Student: A lone tryptophan sits in a helix of this target, an S24 family peptidase from an unclassified Paenibacillus. How does a nanobody meet it? Here are the sequences.

Target: MPCNSPFLKILYQIISSWRRNMGKFSYRATDNSMSGDRIYIGDVLIIEETQSYLPNEICAIANQSDISMLEFRRVEETETGHRLKASNIEIKEEIREHVIIVGRVVMAYRTP

Starting nanobody: QVQLVESGGGLVQPGGSLRLSCAASGFLGGIPQMGWYRQAPGKQRELVARFTIVSGTVYADSVKGRFTISGDNAKNTVYLQMNSLKPEDTAVYYCNAKRFGPVDPDGSNDYWGQGTQVTVSS

Tutor: The structures and binding effects we discuss are all inferred by computation, not observed. Numbering runs sequentially along each chain, without an antibody scheme. That tryptophan is the target's Trp18, surrounded by the binder's Ala24, Leu28, Met34, Asn76 and Val78. Nearby, both CDR1 and CDR2 reach the target's loop residue Ile67, while CDR3 lies against its strands. Every swap is in the binder, and each mutant is compared with the parent sequence, the best design so far.

Student: What does Thr52Asn/Phe100Leu do?

Tutor: It is predicted to destabilize the complex greatly, leaving no reliable pose. Thr52 in CDR2 only grazes the target, but Phe100 in CDR3 nestles among the target's Phe25, Tyr27, Ser68, Leu70 and Val102. Leucine may fill that aromatic pocket poorly, though this pair alone cannot assign blame.

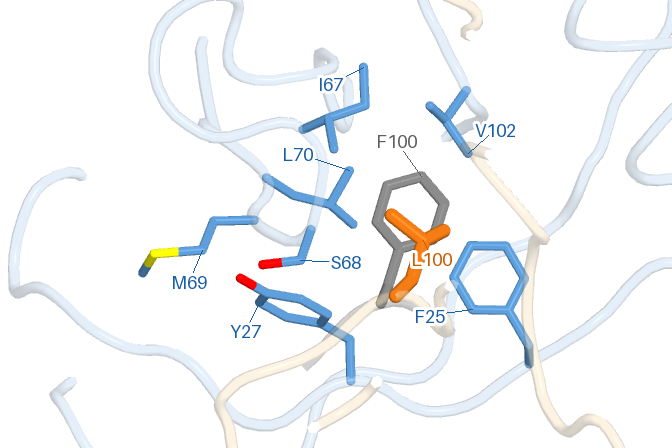
Phe100Leu near the target's Phe25, Tyr27 and Leu70, with the old side chain gray, the new one orange and target residues blue. These views use one predicted model apiece and draw its polar contacts as dashes; the discussion ignores those that don't recur across predictions.

Student: And Gly101Asn, next door?

Tutor: Strong destabilization is predicted, with no trustworthy placement of the binder. Gly101 forms a backbone hydrogen bond with the backbone of the target's Ser68. A polar amide might compete with that pairing or suit its surroundings badly.

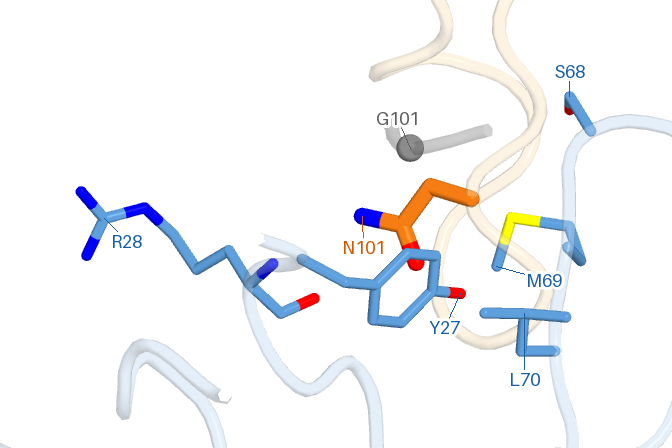
Gly101Asn laid onto the parent's pose, near the target's Tyr27, Ser68 and Met69.

Student: How about Gly56Lys in CDR2?

Tutor: This is predicted to destabilize the complex severely, and the pose becomes uncertain. Gly56 just brushes the target's Phe7 and Leu11, so lost contacts explain little. Perhaps the loop needs glycine's backbone freedom, or has no room for a side chain.

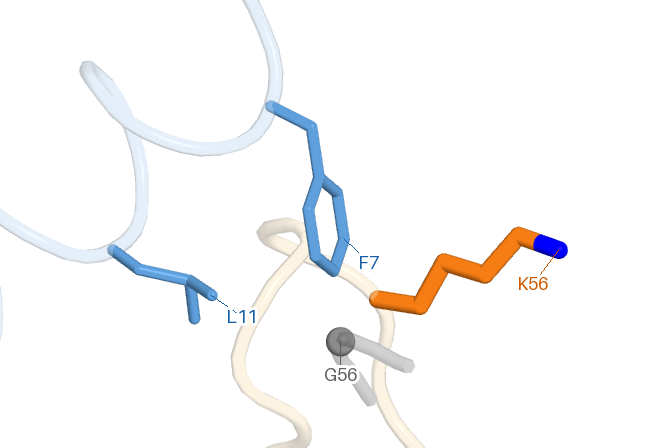
Gly56Lys laid onto the parent's pose, beside the target's Phe7 and Leu11.

Student: What happens with Val54Phe?

Tutor: Predicted stability is about unchanged, so the parent sequence stays. Val54 in CDR2 rests on the target's Ile67 and Ile100. The ring keeps those partners and adds the target's Ala62, Asn63 and Gln64, while the binder's Ile31 meets Trp18. There seems to be room here, but extra contact brings no clear benefit.

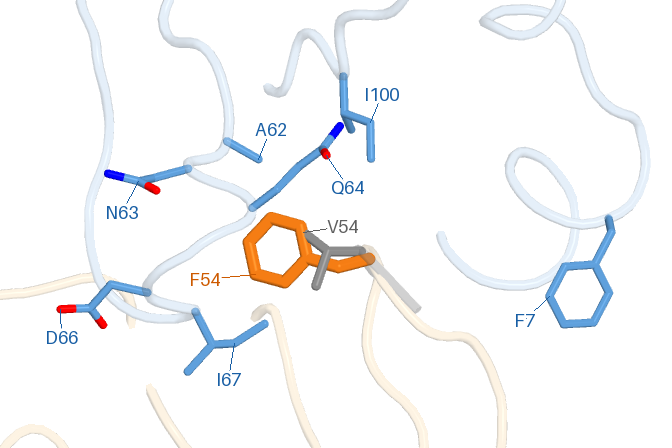
Val54Phe among the target's Ala62, Asn63, Gln64, Ile67 and Ile100.

Student: And Gly56Ser/Arg99Pro?

Tutor: The pair is predicted to destabilize the complex sharply, and no dependable pose emerges. Arg99 in CDR3 only skims the target's Ser68, but proline would constrain the backbone just before the binder's Phe100. Serine again removes the CDR2 glycine. Either could be responsible.

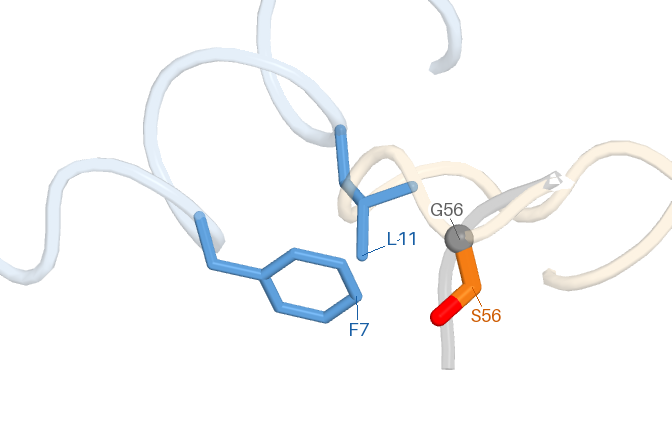
Gly56Ser laid onto the parent's pose, near the target's Phe7 and Leu11.

Student: What about Thr52Asn alone?

Tutor: It is predicted to stabilize the complex and becomes the parent sequence. Threonine hardly reaches the target's Leu11 and Ile67, whereas asparagine settles against Ile67, and the binder's Val54 gains the target's Gln64. A closer fit of CDR2 is a plausible reason. This also points to Phe100Leu as the harmful swap in the earlier pair.

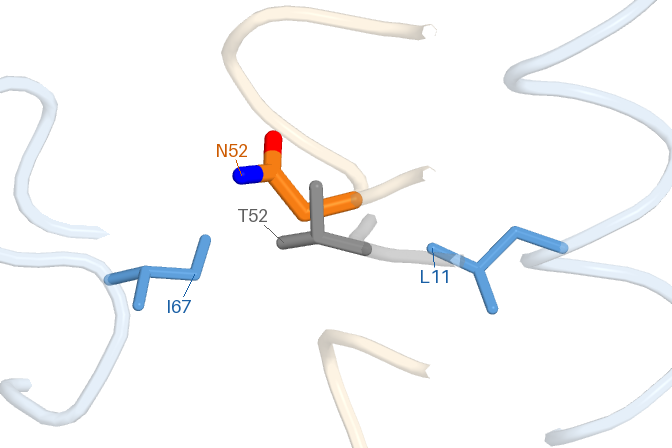
Thr52Asn beside the target's Leu11 and Ile67.

Student: From that parent, what does Thr57Ile/Lys98Arg do?

Tutor: The complex is predicted to be about as stable, and neither swap is kept. In CDR2, isoleucine gives up threonine's contact with the target's Phe7. In CDR3, arginine touches the target's Ile67 more lightly than lysine does. The binder's Gln33 moves against Ile67, possibly compensating.

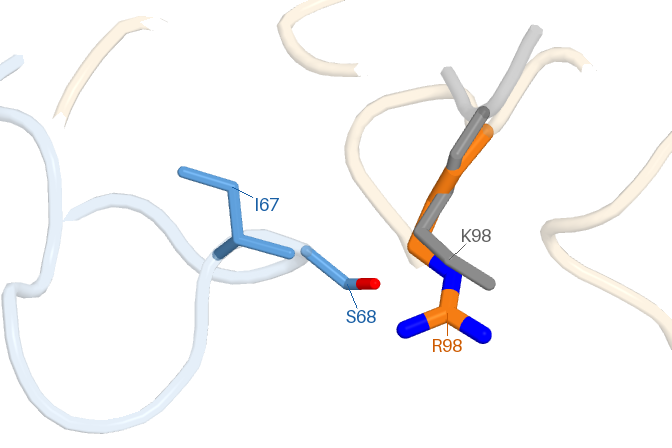
Lys98Arg near the target's Ile67 and Ser68.

Student: And Arg50Gln/Gly56Leu?

Tutor: Heavy destabilization is predicted, without a credible pose. Arg50 in CDR2 has no lasting target contact, and Gly56 lies at the fringe of the target's Phe7 and Leu8. Charged, small polar and hydrophobic replacements for this glycine have all accompanied large predicted losses, although only lysine is tested alone.

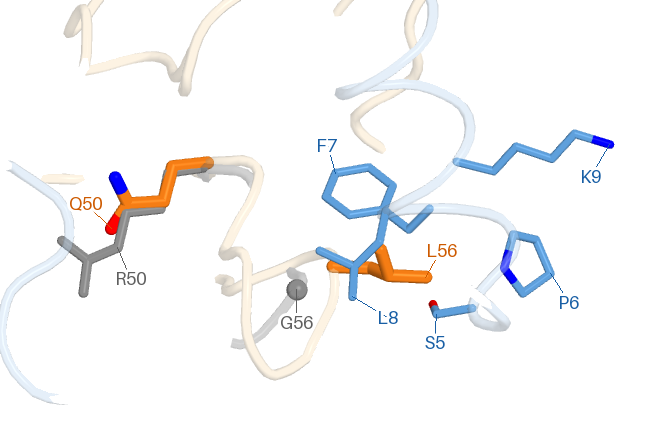
Arg50Gln/Gly56Leu laid onto the parent's pose, with the target's Ser5 through Lys9.

Student: How does Ile31Phe/Thr57Pro fare?

Tutor: It is predicted to destabilize the complex. Ile31 in CDR1 grazes the target's Ile15 and Glu49, and phenylalanine keeps only the light touch on Glu49. Proline loses the target's Phe7, and the binder's Leu28 and Asn76 leave Trp18. Either the ring or the proline may be shifting the loops.

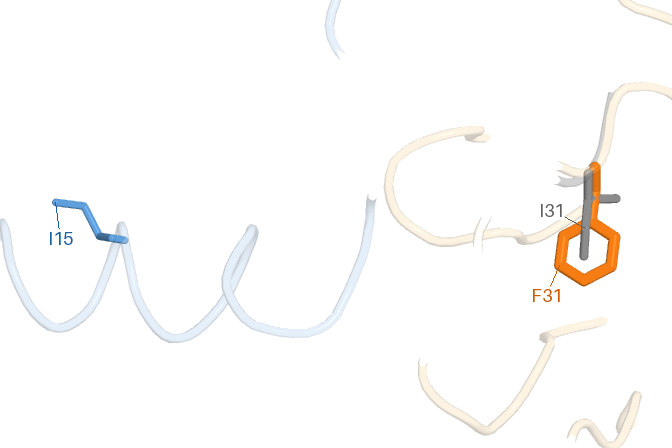
Ile31Phe near the target's Ile15.

Student: What about Asn52Phe?

Tutor: The prediction is a much less stable complex with no convincing pose. Asparagine fits against the target's Ile67, and a ring is probably too bulky for that space, even beside a hydrophobic partner.

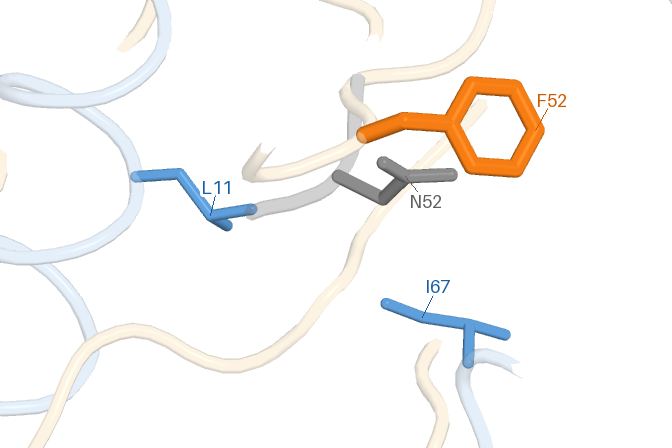
Asn52Phe laid onto the parent's pose, beside the target's Leu11 and Ile67.

Student: And Leu28Trp/Phe100Trp?

Tutor: Together they are predicted to destabilize the complex greatly. In CDR1, Leu28 lies against the target's Trp18, but its replacement merely brushes the target's Phe25 and Ser26. The binder's Trp100 keeps the pocket contacts and adds the target's Ala62, although touching more need not mean fitting better. The two effects cannot be separated.

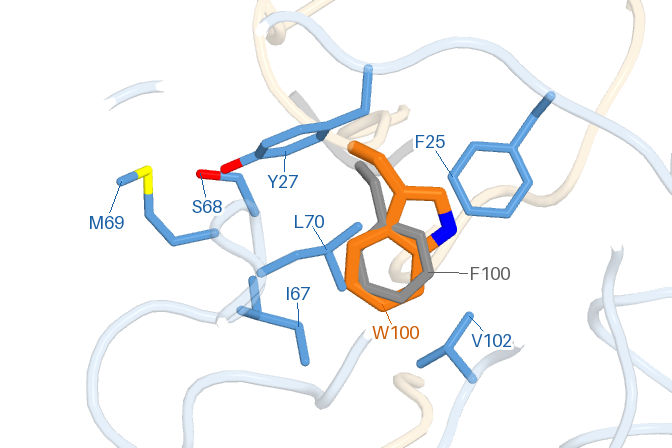
Phe100Trp among the target's Phe25, Tyr27, Ser68, Leu70 and Val102.

Student: What does Leu28Ile/Pro102Gly do?

Tutor: Little change in stability is predicted, so the parent stands. Isoleucine trades the target's Trp18 for Arg19. Pro102 in CDR3 only skims the target's Tyr27, Arg28 and Thr30, so glycine has little to lose. The binder's Gln33 and Phe51 gain the target's Ile67 and Ile15, respectively.

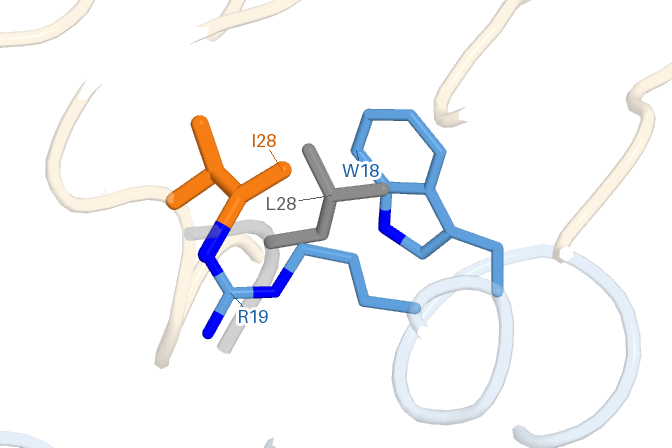
Leu28Ile beside the target's Trp18 and Arg19.

Student: And Val103Pro in CDR3?

Tutor: It is predicted to leave stability much the same and is not adopted. Valine has no persistent partner, whereas proline meets the target's Met69. The binder's Gln33 gains the target's Ile67 but its Phe51 loses the target's Ile14, so gains and losses may cancel.

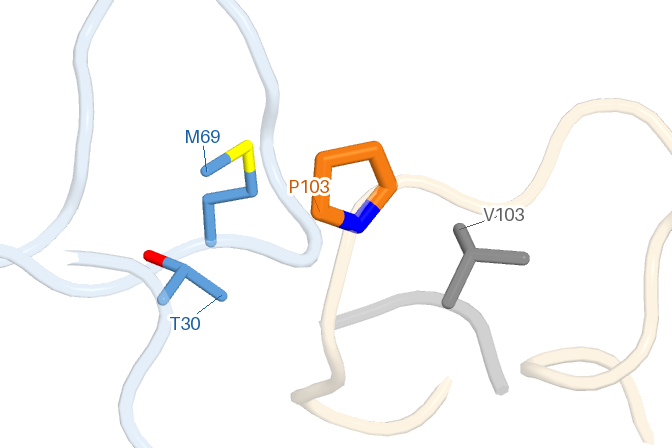
Val103Pro near the target's Thr30 and Met69, with the old binder laid onto the new pose.

Student: How about Phe27Leu/Val54Ser?

Tutor: This mutant is predicted to destabilize the complex. In CDR1, leucine drops phenylalanine's contact with the target's Met22. Serine retains the target's Ile67 but not Gln64, and the binder's Ala24, Leu28 and Asn76 all come away from Trp18. Thinner hydrophobic packing is a likely cause, though either swap could drive it.

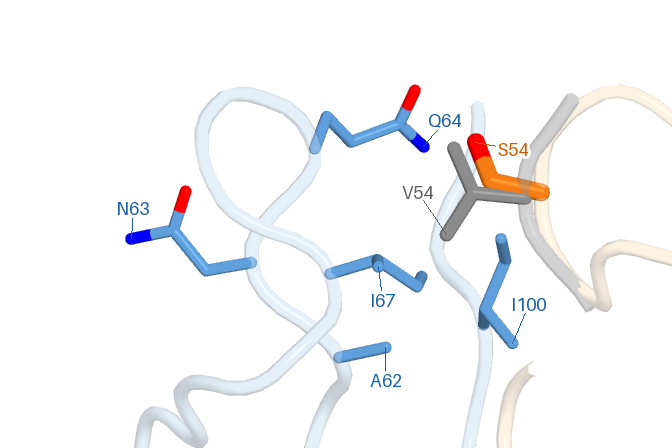
Val54Ser near the target's Gln64, Ile67 and Ile100.

Student: What happens with Pro32Gly?

Tutor: It is predicted to destabilize the complex substantially. Pro32 in CDR1 presses on the target's Ile67, while glycine only grazes the target's Ile15. The binder's Ile53 gains the target's Ile100, but its Phe100 loses the target's Ser68. Proline probably supplies both a packing surface and loop rigidity.

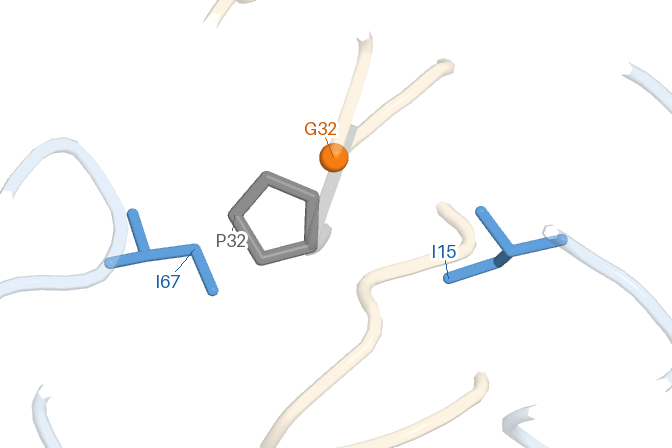
Pro32Gly with the target's Ile15 and Ile67.

Student: And Asn52Ser/Thr57Ile?

Tutor: Predicted stability hardly moves, and the parent is retained. Serine lightly touches the target's Leu11, Ile15 and Ile67, and isoleucine exchanges the target's Phe7 for a faint contact with Ile14. The binder's Phe51 gains the target's Ile15 as its Leu28 loses Trp18. Firm packing from position 52 thus seems dispensable here, and being small and unbranched near the backbone may matter more.

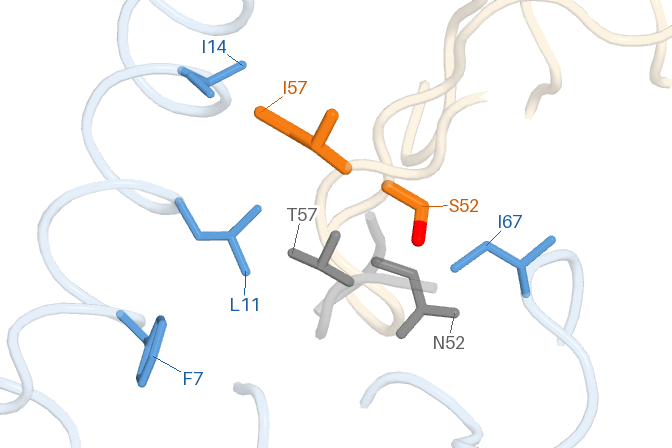
Asn52Ser/Thr57Ile with the target's Phe7, Leu11, Ile14 and Ile67.

Student: What about Phe27Arg?

Tutor: It is predicted to be roughly neutral and is not carried forward. Arginine lies against the target's Met22 as phenylalanine does, presumably through its long carbon chain, so a ring appears unnecessary.

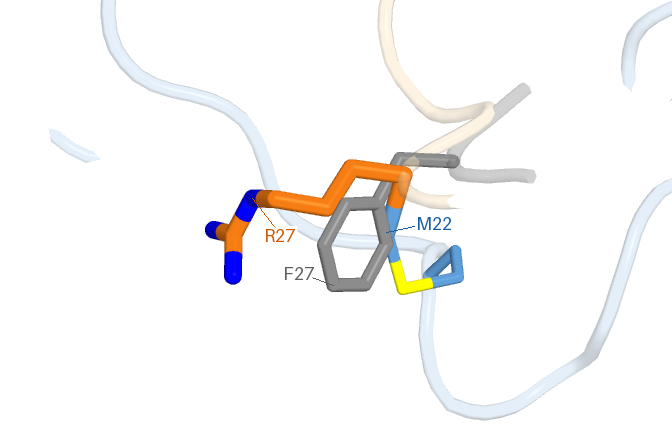
Phe27Arg beside the target's Met22.

Student: And Gly101Leu/Val103Pro?

Tutor: This pair is predicted to stabilize the complex and becomes the parent sequence. Leucine keeps the backbone hydrogen bond to the target's Ser68 and adds packing against Tyr27, Ser68 and Met69. Proline now rests on the target's Ser26 and Val44. The binder's Arg99 hydrogen bonds to the target's Ser26 backbone, its Pro105 meets the target's Arg28, and its Gln33 meets Ile67. Meanwhile, the binder's Phe51 and Asn76 release the target's Leu11 and Trp18, respectively.

Since Val103Pro alone is neutral, the gain appears to need leucine, possibly in cooperation with proline. The contrast with asparagine suggests that position 101 accepts a side chain if it is hydrophobic.

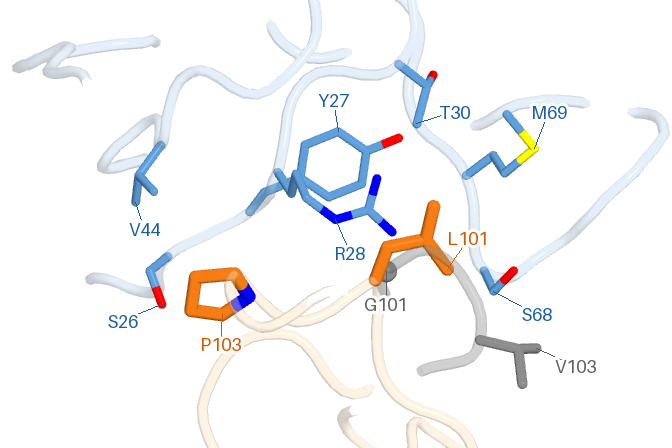
Gly101Leu/Val103Pro with the target's Ser26, Tyr27, Val44, Ser68 and Met69.

Student: What does Gly30Ala do to that parent?

Tutor: It is predicted to destabilize the complex drastically, leaving the pose unresolved. Gly30 in CDR1 hydrogen bonds through its backbone to the target's Glu49. Even a methyl group may crowd that approach or disfavor the backbone shape it requires.

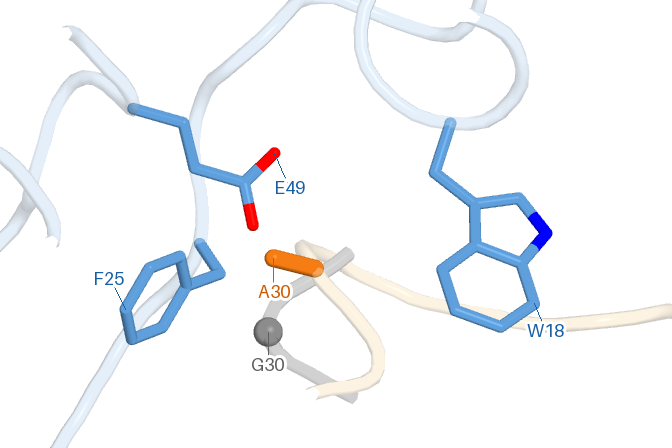
Gly30Ala laid onto the parent's pose, near the target's Trp18, Phe25 and Glu49.

Student: Which design comes out best overall?

Tutor: The one carrying Thr52Asn/Gly101Leu/Val103Pro. It is predicted to form a far more stable complex than the starting nanobody, with a confidently modelled interface.

Final nanobody: QVQLVESGGGLVQPGGSLRLSCAASGFLGGIPQMGWYRQAPGKQRELVARFNIVSGTVYADSVKGRFTISGDNAKNTVYLQMNSLKPEDTAVYYCNAKRFLPPDPDGSNDYWGQGTQVTVSS

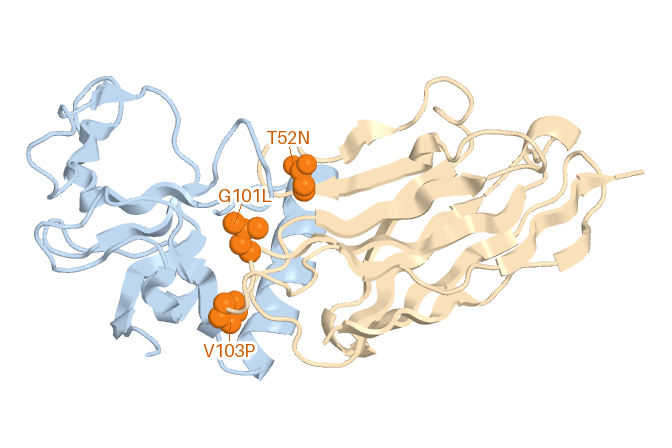
The final complex, with the target pale blue, the binder pale orange and side chains differing from the start as orange spheres.

Student: So what does this target want from a binder?

Tutor: The predictions favor hydrophobic cover over three areas. The target's Trp18 takes the binder's Leu28, Ile31 and Met34. The target's Ile67 is ringed by Pro32, Gln33, Asn52, Val54 and Lys98, where proline at 32 and a compact polar residue at 52 are preferred. The pocket of the target's Phe25, Tyr27, Leu70 and Val102 suits phenylalanine at binder position 100, followed by leucine at 101 together with proline at 103.

They also favor keeping the backbone hydrogen bonds from binder positions 30 and 101 to the target's Glu49 and Ser68. The changes to avoid are replacing Gly30, Gly56 or Pro32, and putting a bulky ring at 52, leucine at 100 or asparagine at 101. Binder positions 27 and 54 tolerate arginine and phenylalanine, respectively, but added contacts alone do not guarantee a predicted gain.